User: A tryptophan sits in a loop of my target, small ribosomal subunit protein bS6 from Leptospira biflexa serovar Patoc. What suits a nanobody at this site?

Target: MRNYEITNILREGNVEETKSAVKELLSKYNFTIQGEEDWGSKRLWHPVGQDEQGHFTLIKCSGSPTEVAKIEHEFKLNVNILKTLVIRANG

Starting nanobody: EVQLVESGGGLVQPGGSLTLSCAASGFTVRRALMAWYRQAPGKKRELVAYIIGDDYTDYMKSVKGRFTISRDNAKNSVYLQMNSLRAEDTAVYYCAAFDFRTGRDYWGQGTLVTVSS

This is the structural model for those sequences.
């Protein structure tokens, strides 16, 4: 079990639905959500396709390192998730 | 107060190498997106490379394979190793930080890189 900080940059317009999908996928792979922060819409440092802004969210969670690649793969399949950044925490 | 201090620019021949350094104070580089931008005279400032998270990196196409961005969290610093330099790499290079927690952007003053025969 390791602690993670997962930053998702979401496409505008479907934020709440996409947040729910993220949490469902984390639960599916036995990640325990410990906290959630909504950082709002921000201009991207580089456009993603036609998107010049994204909605930034942070989830603090714990789970097995062997499942991280699976959740990353699932997030890439969702067209409303522009970018996912997974950082392993020391706690 | 936040400060980004760049160094390592200079004059170099085509095919040569340079290492740019960016020392940060007033925030933690691990928690920010750290980037190198460049601007040649008369051109738009363009993103060269960035590093974020657990060493996730990406590069503009024309520098991929020649430039390497890296980060030293203990020294709170970011580097750009530039190899196989070309005349079109001539520009002022800027270190930038995008702190998602505060929503603030920070920029260094720039360091000039000149690639000339």
């Amino acid at each position: 079990m390791r602690n993670y900080e997962i930053t998702n940059i979401l496409r505008e317009g479907n934020v709440e639905e996409t947040k729910s999908a993220v949490k469902e996928l984390l639960s599916k792979y036995n990640f325990t959500i410990q906290g959630e922060e909504d950082w709002g819409s921000k201009r991207l440092w580089h456009p993603v396709g036609q998107d010049e802004q994204g909605h930034f969210t942070l989830i603090k969670c714990s789970g097995s390192p062997t499942e991280v690649a699976k959740i990353e793969h699932e997030f890439k399949l969702n067209v409303n998730i522009l970018k996912t950044l997974v950082i392993r925490a020391n706690g | 107060e936040v400060q980004l201090v760049e160094s390592g620019g200079g004059l170099v021949q085509p095919g040569g190498s340079l290492t740019l350094s960016c020392a940060a104070s007033g925030f933690t580089v691990r928690r920010a997106l750290m980037a190198w931008y460049r601007q040649a005279p008369g051109k738009k400032r363009e993103l060269v490379a960035y590093i974020i998270g657990d060493d996730y990196t990406d590069y503009m196409k024309s520098v991929k394979g020649r430039f390497t961005i890296s980060r030293d969290n203990a020294k709170n610093s970011v580097y750009l190793q530039m190899n196989s330099l070309r005349a079109e790499d001539t520009a002022v290079y800027y270190c930038a930080a995008f702190d998602f927690r505060t929503g603030r952007d920070y920029w260094g003053q720039g360091t000039l890189v000149t690639v000339s025969s």

Model: Every structure and outcome here is computed, reflecting a model's assessment of the interface rather than a measurement. Each trial alters the reference, the best nanobody so far.

User: What do Y50L, I52F and F100L do?

Model: The starting design has no reliable placement, so its contacts are unknown. This variant scores below it and is equally hard to place, leaving no structural explanation.

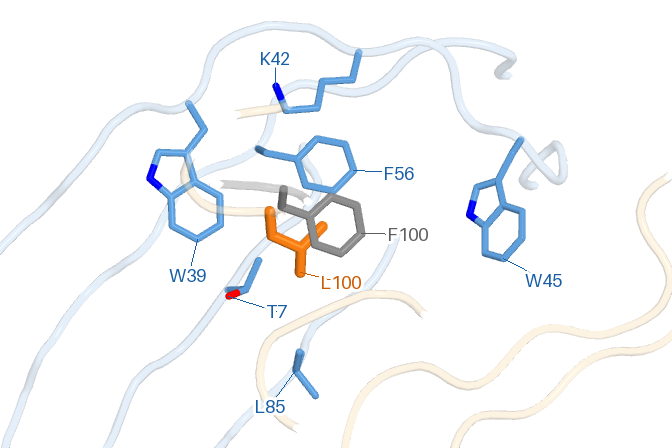
F100L near target Trp39, Trp45 and Leu85, with the old side chain gray, the new orange and target residues blue. Dashes in these pictures mark polar contacts in a single prediction; some don't hold up in repeat predictions, and the text doesn't count them.

User: And F98Y, D99N, F100L and R104D, all in CDR3?

Model: Together they score far above the start and become the reference. Tyr98 hydrogen-bonds to the target's Arg43 backbone and lies against Trp45 and Phe56. Leu100 meets target Trp39, Trp45 and Leu85, its backbone bonding to Lys42. Asn99 and Asp104 lack stable contacts. Covering that hydrophobic patch probably matters, though no substitution is isolated.

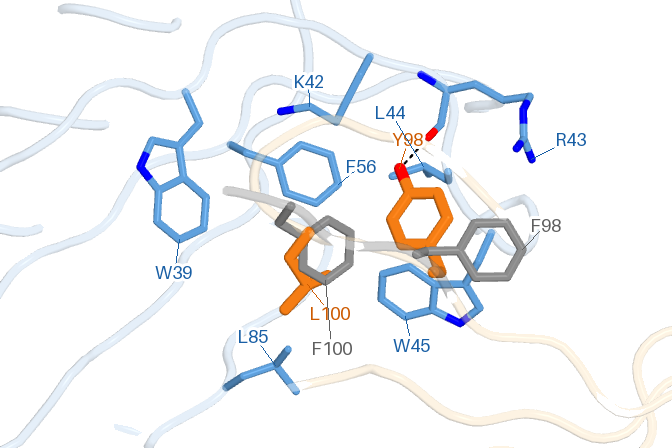
F100L and F98Y with target Arg43, Trp45 and Phe56.

User: What about R30I, R31S, N99S and L100F?

Model: Leu100 occupies that patch, Arg30 grazes target Asn90, and the other two have no steady partner. The set is expected to hurt greatly, and no dependable pose remains to show why.

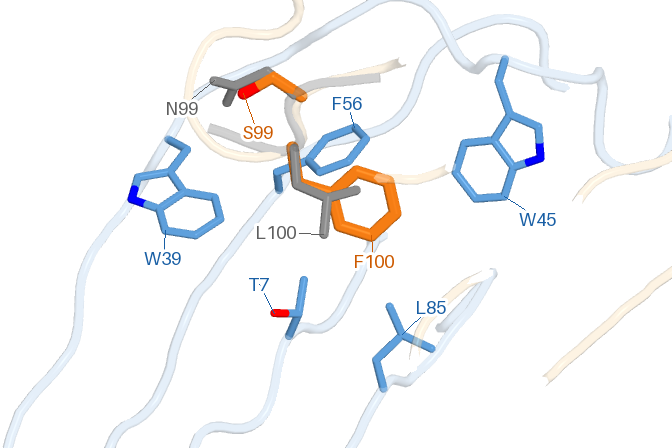
L100F and N99S with target Trp39, Trp45 and Leu85.

User: And L100F alone?

Model: Replacing the leucine beside the target's two tryptophans scores far below the reference. Phe100 keeps the same partners and adds target Phe56, while new contacts appear elsewhere. The contacts don't explain the drop; perhaps the rigid ring fits less comfortably than leucine.

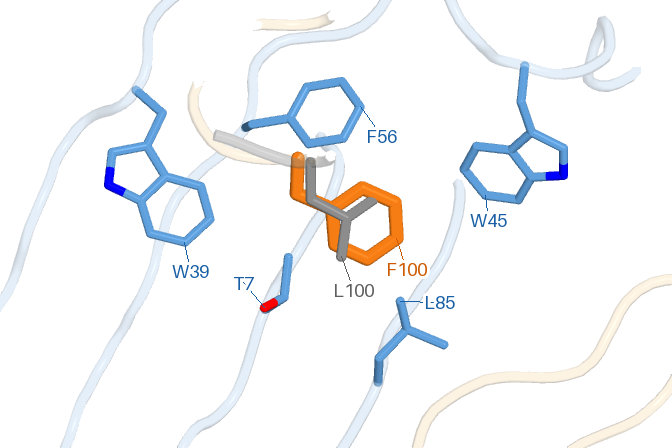
L100F among target Trp39, Trp45, Phe56 and Leu85.

User: How do Y56E, D58Y, L100I and G103D fare?

Model: Tyr56, like Leu100, rests on target Leu85, while Asp58 and Gly103 brush target Lys83 and Lys42 respectively. The variant scores far below the reference and cannot be placed reliably. Added charge or altered branching may disrupt hydrophobic packing.

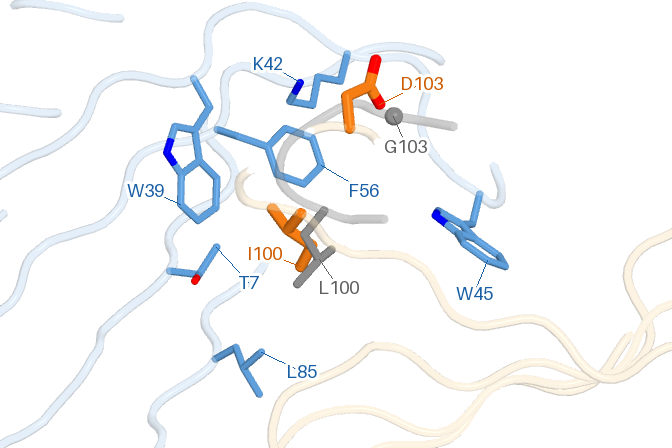
L100I and G103D with target Lys42, Trp45 and Leu85.

User: What happens with R30Q, D54Y and R101V?

Model: Arg30 skims target Asn90, Asp54 pairs with target Arg88, and Arg101 forms a salt bridge with target Glu37 while lying on Trp39. The result scores about level, so the reference stays. Both bridges go, but Val101 keeps the tryptophan contact and a backbone bond to target Lys42. Tyr54 reaches target Gly91 and binder Arg31 pairs with target Glu5, possibly compensating.

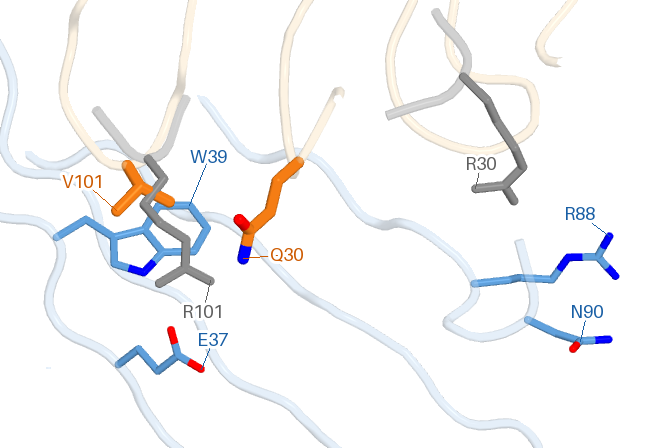
R101V and R30Q with target Glu37, Trp39 and Asn90.

User: What does A32Y do?

Model: Ala32, in CDR1, has no lasting target contact. The substitution is expected to help and joins the reference. Tyr32 has no lasting contact either, and Asp54 loses its bridge to target Arg88, so the benefit may be indirect, perhaps through loop shape.

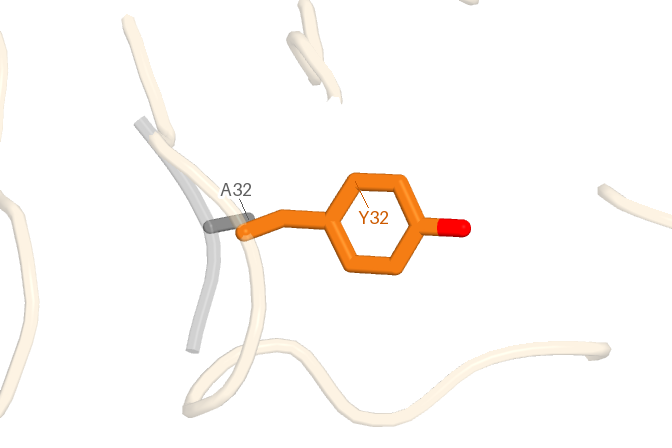
A32Y, with no target residue near enough to draw.

User: And L33V, Y98F and N99G?

Model: Leu33 touches target Trp45, Tyr98 engages target Arg43, Leu44, Trp45 and Phe56, and Asn99 has no steady partner. This trial scores far below the reference. The pose shifts, with Val33 and Phe98 touching only Trp45. Phenylalanine lacks tyrosine's hydrogen-bonding hydroxyl, a plausible cause, though glycine could also loosen CDR3.

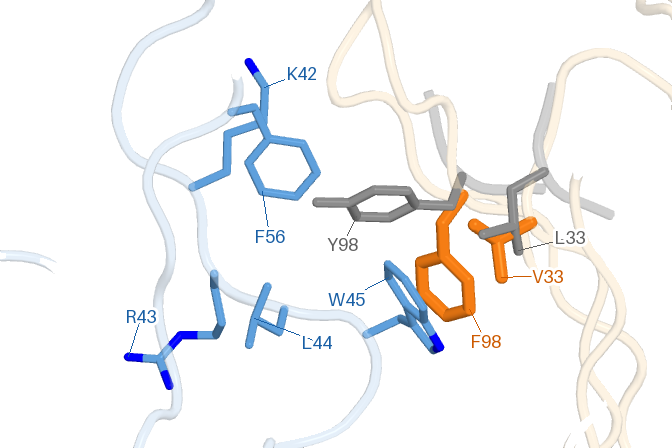
Y98F and L33V with target Arg43, Trp45 and Phe56.

User: What about R30N, Y56N, Y98E and R101I?

Model: Arg30 is peripheral, but the tyrosines cover target Leu85 and Trp45, and Arg101 pairs with target Glu37. These substitutions are expected to hurt badly. No credible pose emerges, plausibly because smaller polar groups cannot replace the aromatic packing.

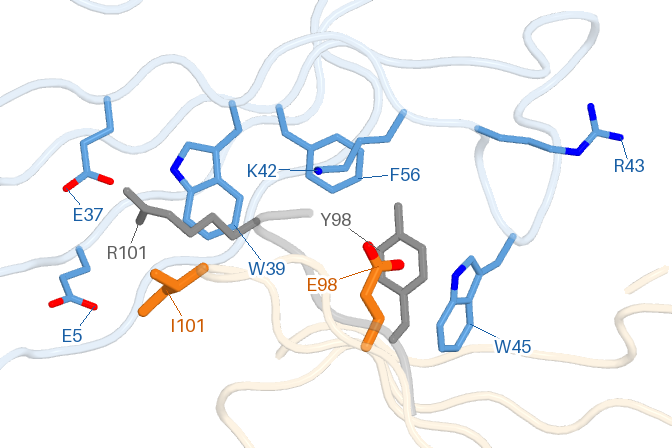
Y98E and R101I with target Glu37, Trp39 and Trp45.

User: How about R30S, D54E and D55N?

Model: Only Arg30 reaches the target, faintly, at Asn90. The outcome is essentially unchanged and the reference stands. None of the replacements finds a stable partner, suggesting tolerant positions.

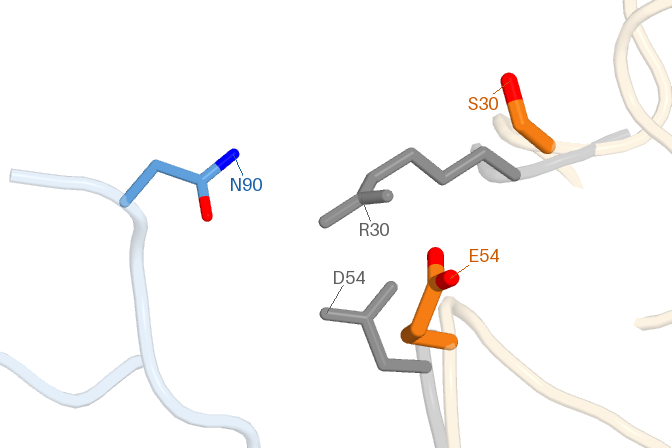
R30S and D54E with target Asn90.

User: And R30S by itself?

Model: Giving up that light touch on target Asn90 scores about the same and is not retained. Ser30 makes no steady contact. Binder Asp54 and Asp55 gain polar links to target Asn90 and Arg88, apparently worth little.

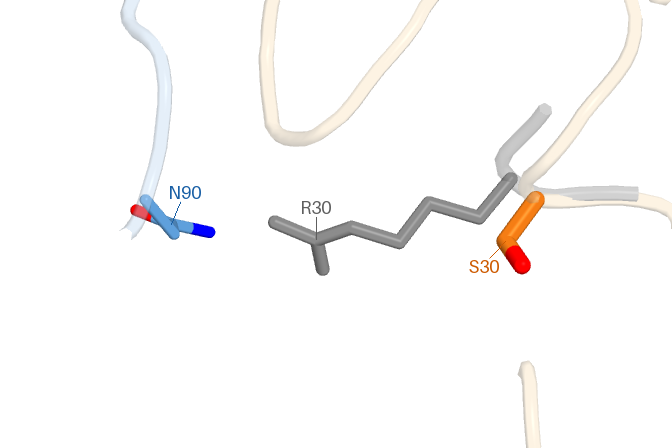
R30S beside target Asn90.

User: What comes of V29I, T57I and Y98F?

Model: Of these, only Tyr98 holds the target, around Trp45. The combination scores below the reference. Phe98 keeps Trp45 but loses target Leu44, Phe56 and the Arg43 backbone bond, and neither isoleucine engages. The missing hydroxyl is again a suspect.

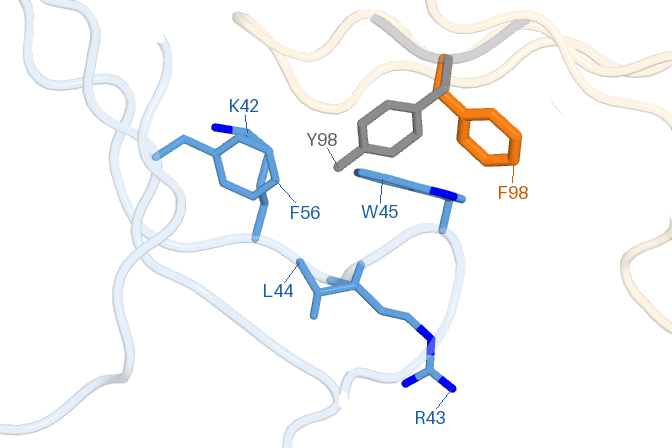
Y98F with target Arg43, Leu44, Trp45 and Phe56.

User: What about D54E alone?

Model: Asp54, in CDR2, has no persistent partner in the reference. The substitution is predicted to be neutral and is left out. Glutamate finds no partner either, so its extra length probably matters little.

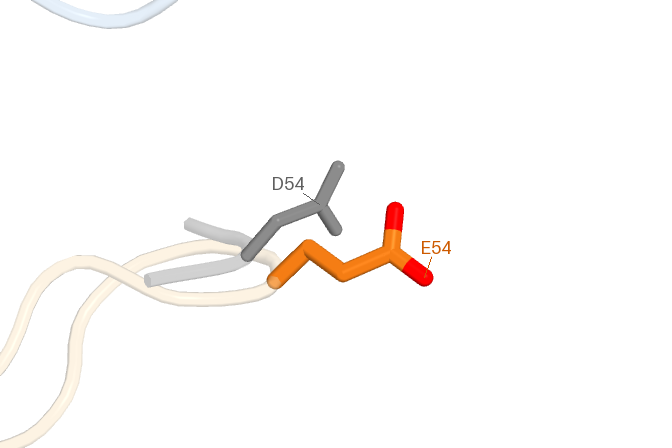
D54E, with no target residue within drawing range.

User: And R30S, Y98F and L100F together?

Model: Arg30 grazes target Asn90, while Tyr98 and Leu100 both lean on target Trp45. The design scores far below the reference. Phe98 lacks the bond to target Arg43, Phe100 trades target Leu85 for Trp39 and Phe56, and binder Arg101 loses its backbone bond to target Lys42. The two rings may seat CDR3 poorly.

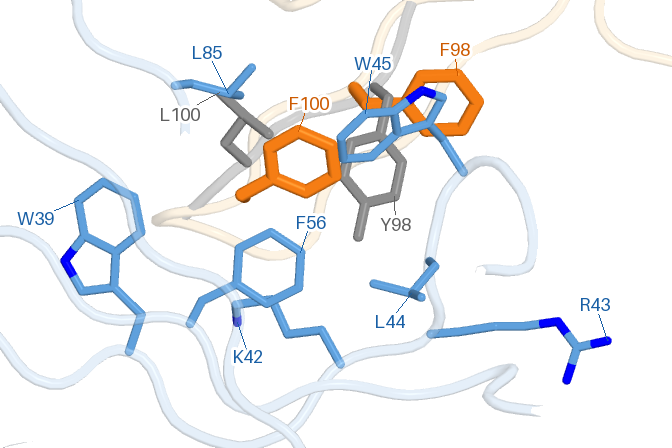
L100F and Y98F with target Trp39, Trp45 and Leu85.

User: What do V29I, R30S and R31S do?

Model: This CDR1 stretch offers only Arg30's glancing contact with target Asn90. The trio scores above the reference and is carried forward. None of the new residues contacts the target steadily, but binder Tyr56 gains target Ile87. Since R30S alone is neutral, the other substitutions or the combination probably act indirectly.

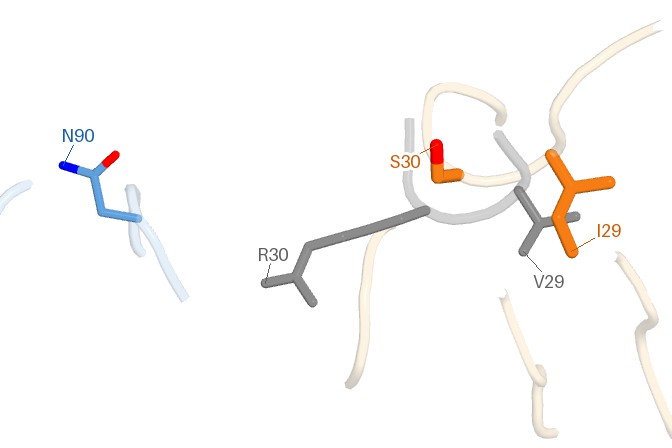
R30S and V29I with target Asn90.

User: How do I52Q, Y56T, Y98I and G103Q fare?

Model: Ile52 and Tyr56 cover target Leu85 and Ile87, Tyr98 sits against target Trp45, and Gly103 skims target Lys42. The set is expected to hurt severely. The nanobody adopts a different pose, with Gln52 at target Trp45, Ile98 at Leu85 and Gln103 at Lys76. Losing several packing groups likely undermines the original arrangement.

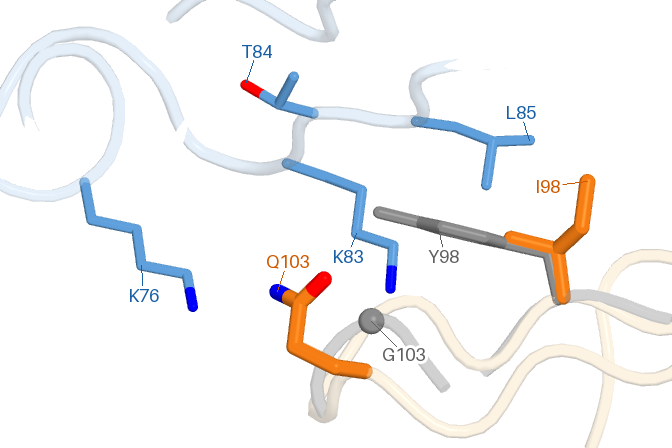
Y98I and G103Q near target Lys76 and Leu85, with the old binder overlaid on the new pose.

User: And R101N?

Model: Arg101 contacts target Glu37, Trp39 and Lys42. Asparagine there scores far below the reference. It keeps the latter two contacts but loses the salt bridge, and binder Tyr50 and Asp58 release target Lys83. Charge may not be the whole explanation, since valine is tolerated alongside other substitutions. Arginine's long stem and valine may both offer Trp39 more nonpolar surface than asparagine does.

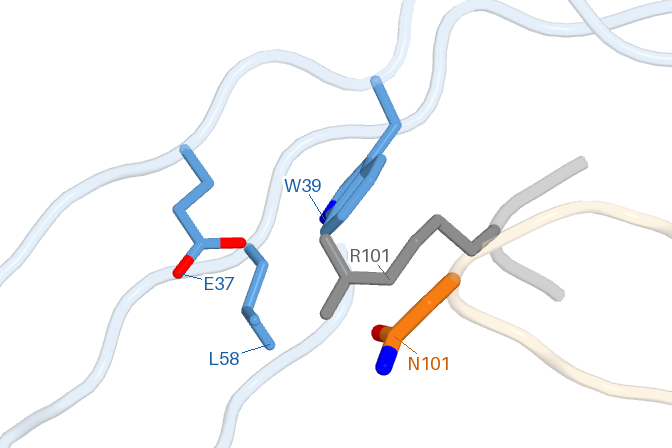
R101N with target Glu37, Trp39 and Leu58.

User: What about Y98F, T102S, G103T and D105T?

Model: Tyr98 bonds to the backbone of target Arg43, Asp105 pairs with its charge, and Thr102 and Gly103 brush target Lys42. This variant scores far below the reference and has no trustworthy pose. Removing both links to Arg43 could be responsible.

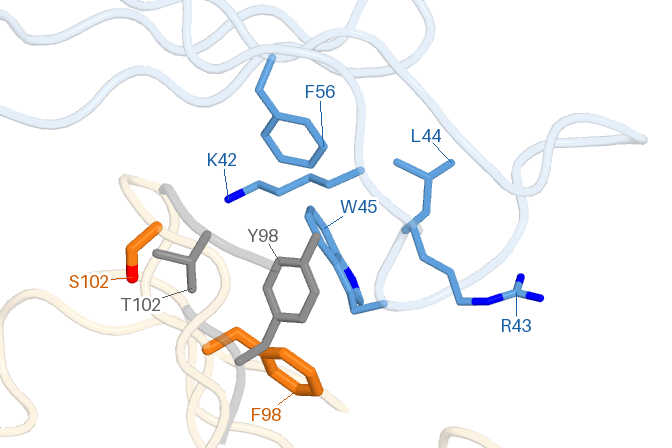
Y98F and T102S with target Lys42, Arg43 and Trp45.

User: And I29T, Y32A, D54E and N99D?

Model: None of the original residues touches the target consistently. The substitutions are expected to hurt. Glu54 just reaches target Gly91, binder Asp55 pairs with target Arg88, and Leu100 loses its backbone bond to target Lys42. Undoing A32Y may contribute.

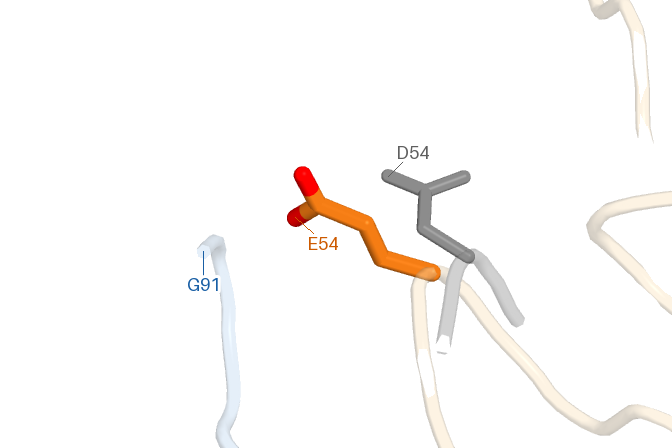
D54E beside target Gly91.

User: Which design is best overall?

Model: The one carrying V29I, R30S, R31S, A32Y, F98Y, D99N, F100L and R104D. It scores far above the start, with a confidently predicted interface.

Final nanobody: EVQLVESGGGLVQPGGSLTLSCAASGFTISSYLMAWYRQAPGKKRELVAYIIGDDYTDYMKSVKGRFTISRDNAKNSVYLQMNSLRAEDTAVYYCAAYNLRTGDDYWGQGTLVTVSS

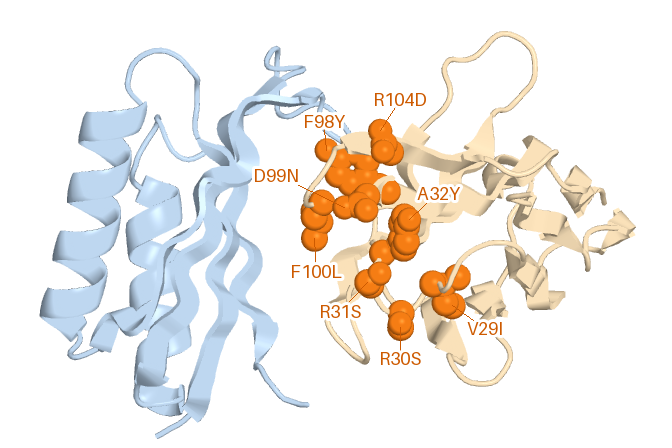
The final complex, with the target pale blue, the binder pale orange and side chains differing from the start as orange spheres.

User: So what does this target want from a binder?

Model: The predictions favor surrounding target Trp45 with binder Leu33, Tyr50, Tyr98 and Leu100, while framework Tyr37 bonds to its backbone and Leu47 meets target His46. Position 98 appears to need tyrosine's ring and hydroxyl, though it is never changed alone. Position 100 favors leucine over phenylalanine, and arginine at 101 suits target Glu37 and Trp39.

Around that core, Ile52 and Tyr56 give hydrophobic cover to target Leu85 and Ile87, while Asp58 and Asp105 complement target Lys83 and Arg43. The predictions also favor keeping the revised CDR1, despite its lack of new direct contacts. They disfavor asparagine at 101 and combinations that remove Tyr98 or put smaller polar residues on the hydrophobic patch.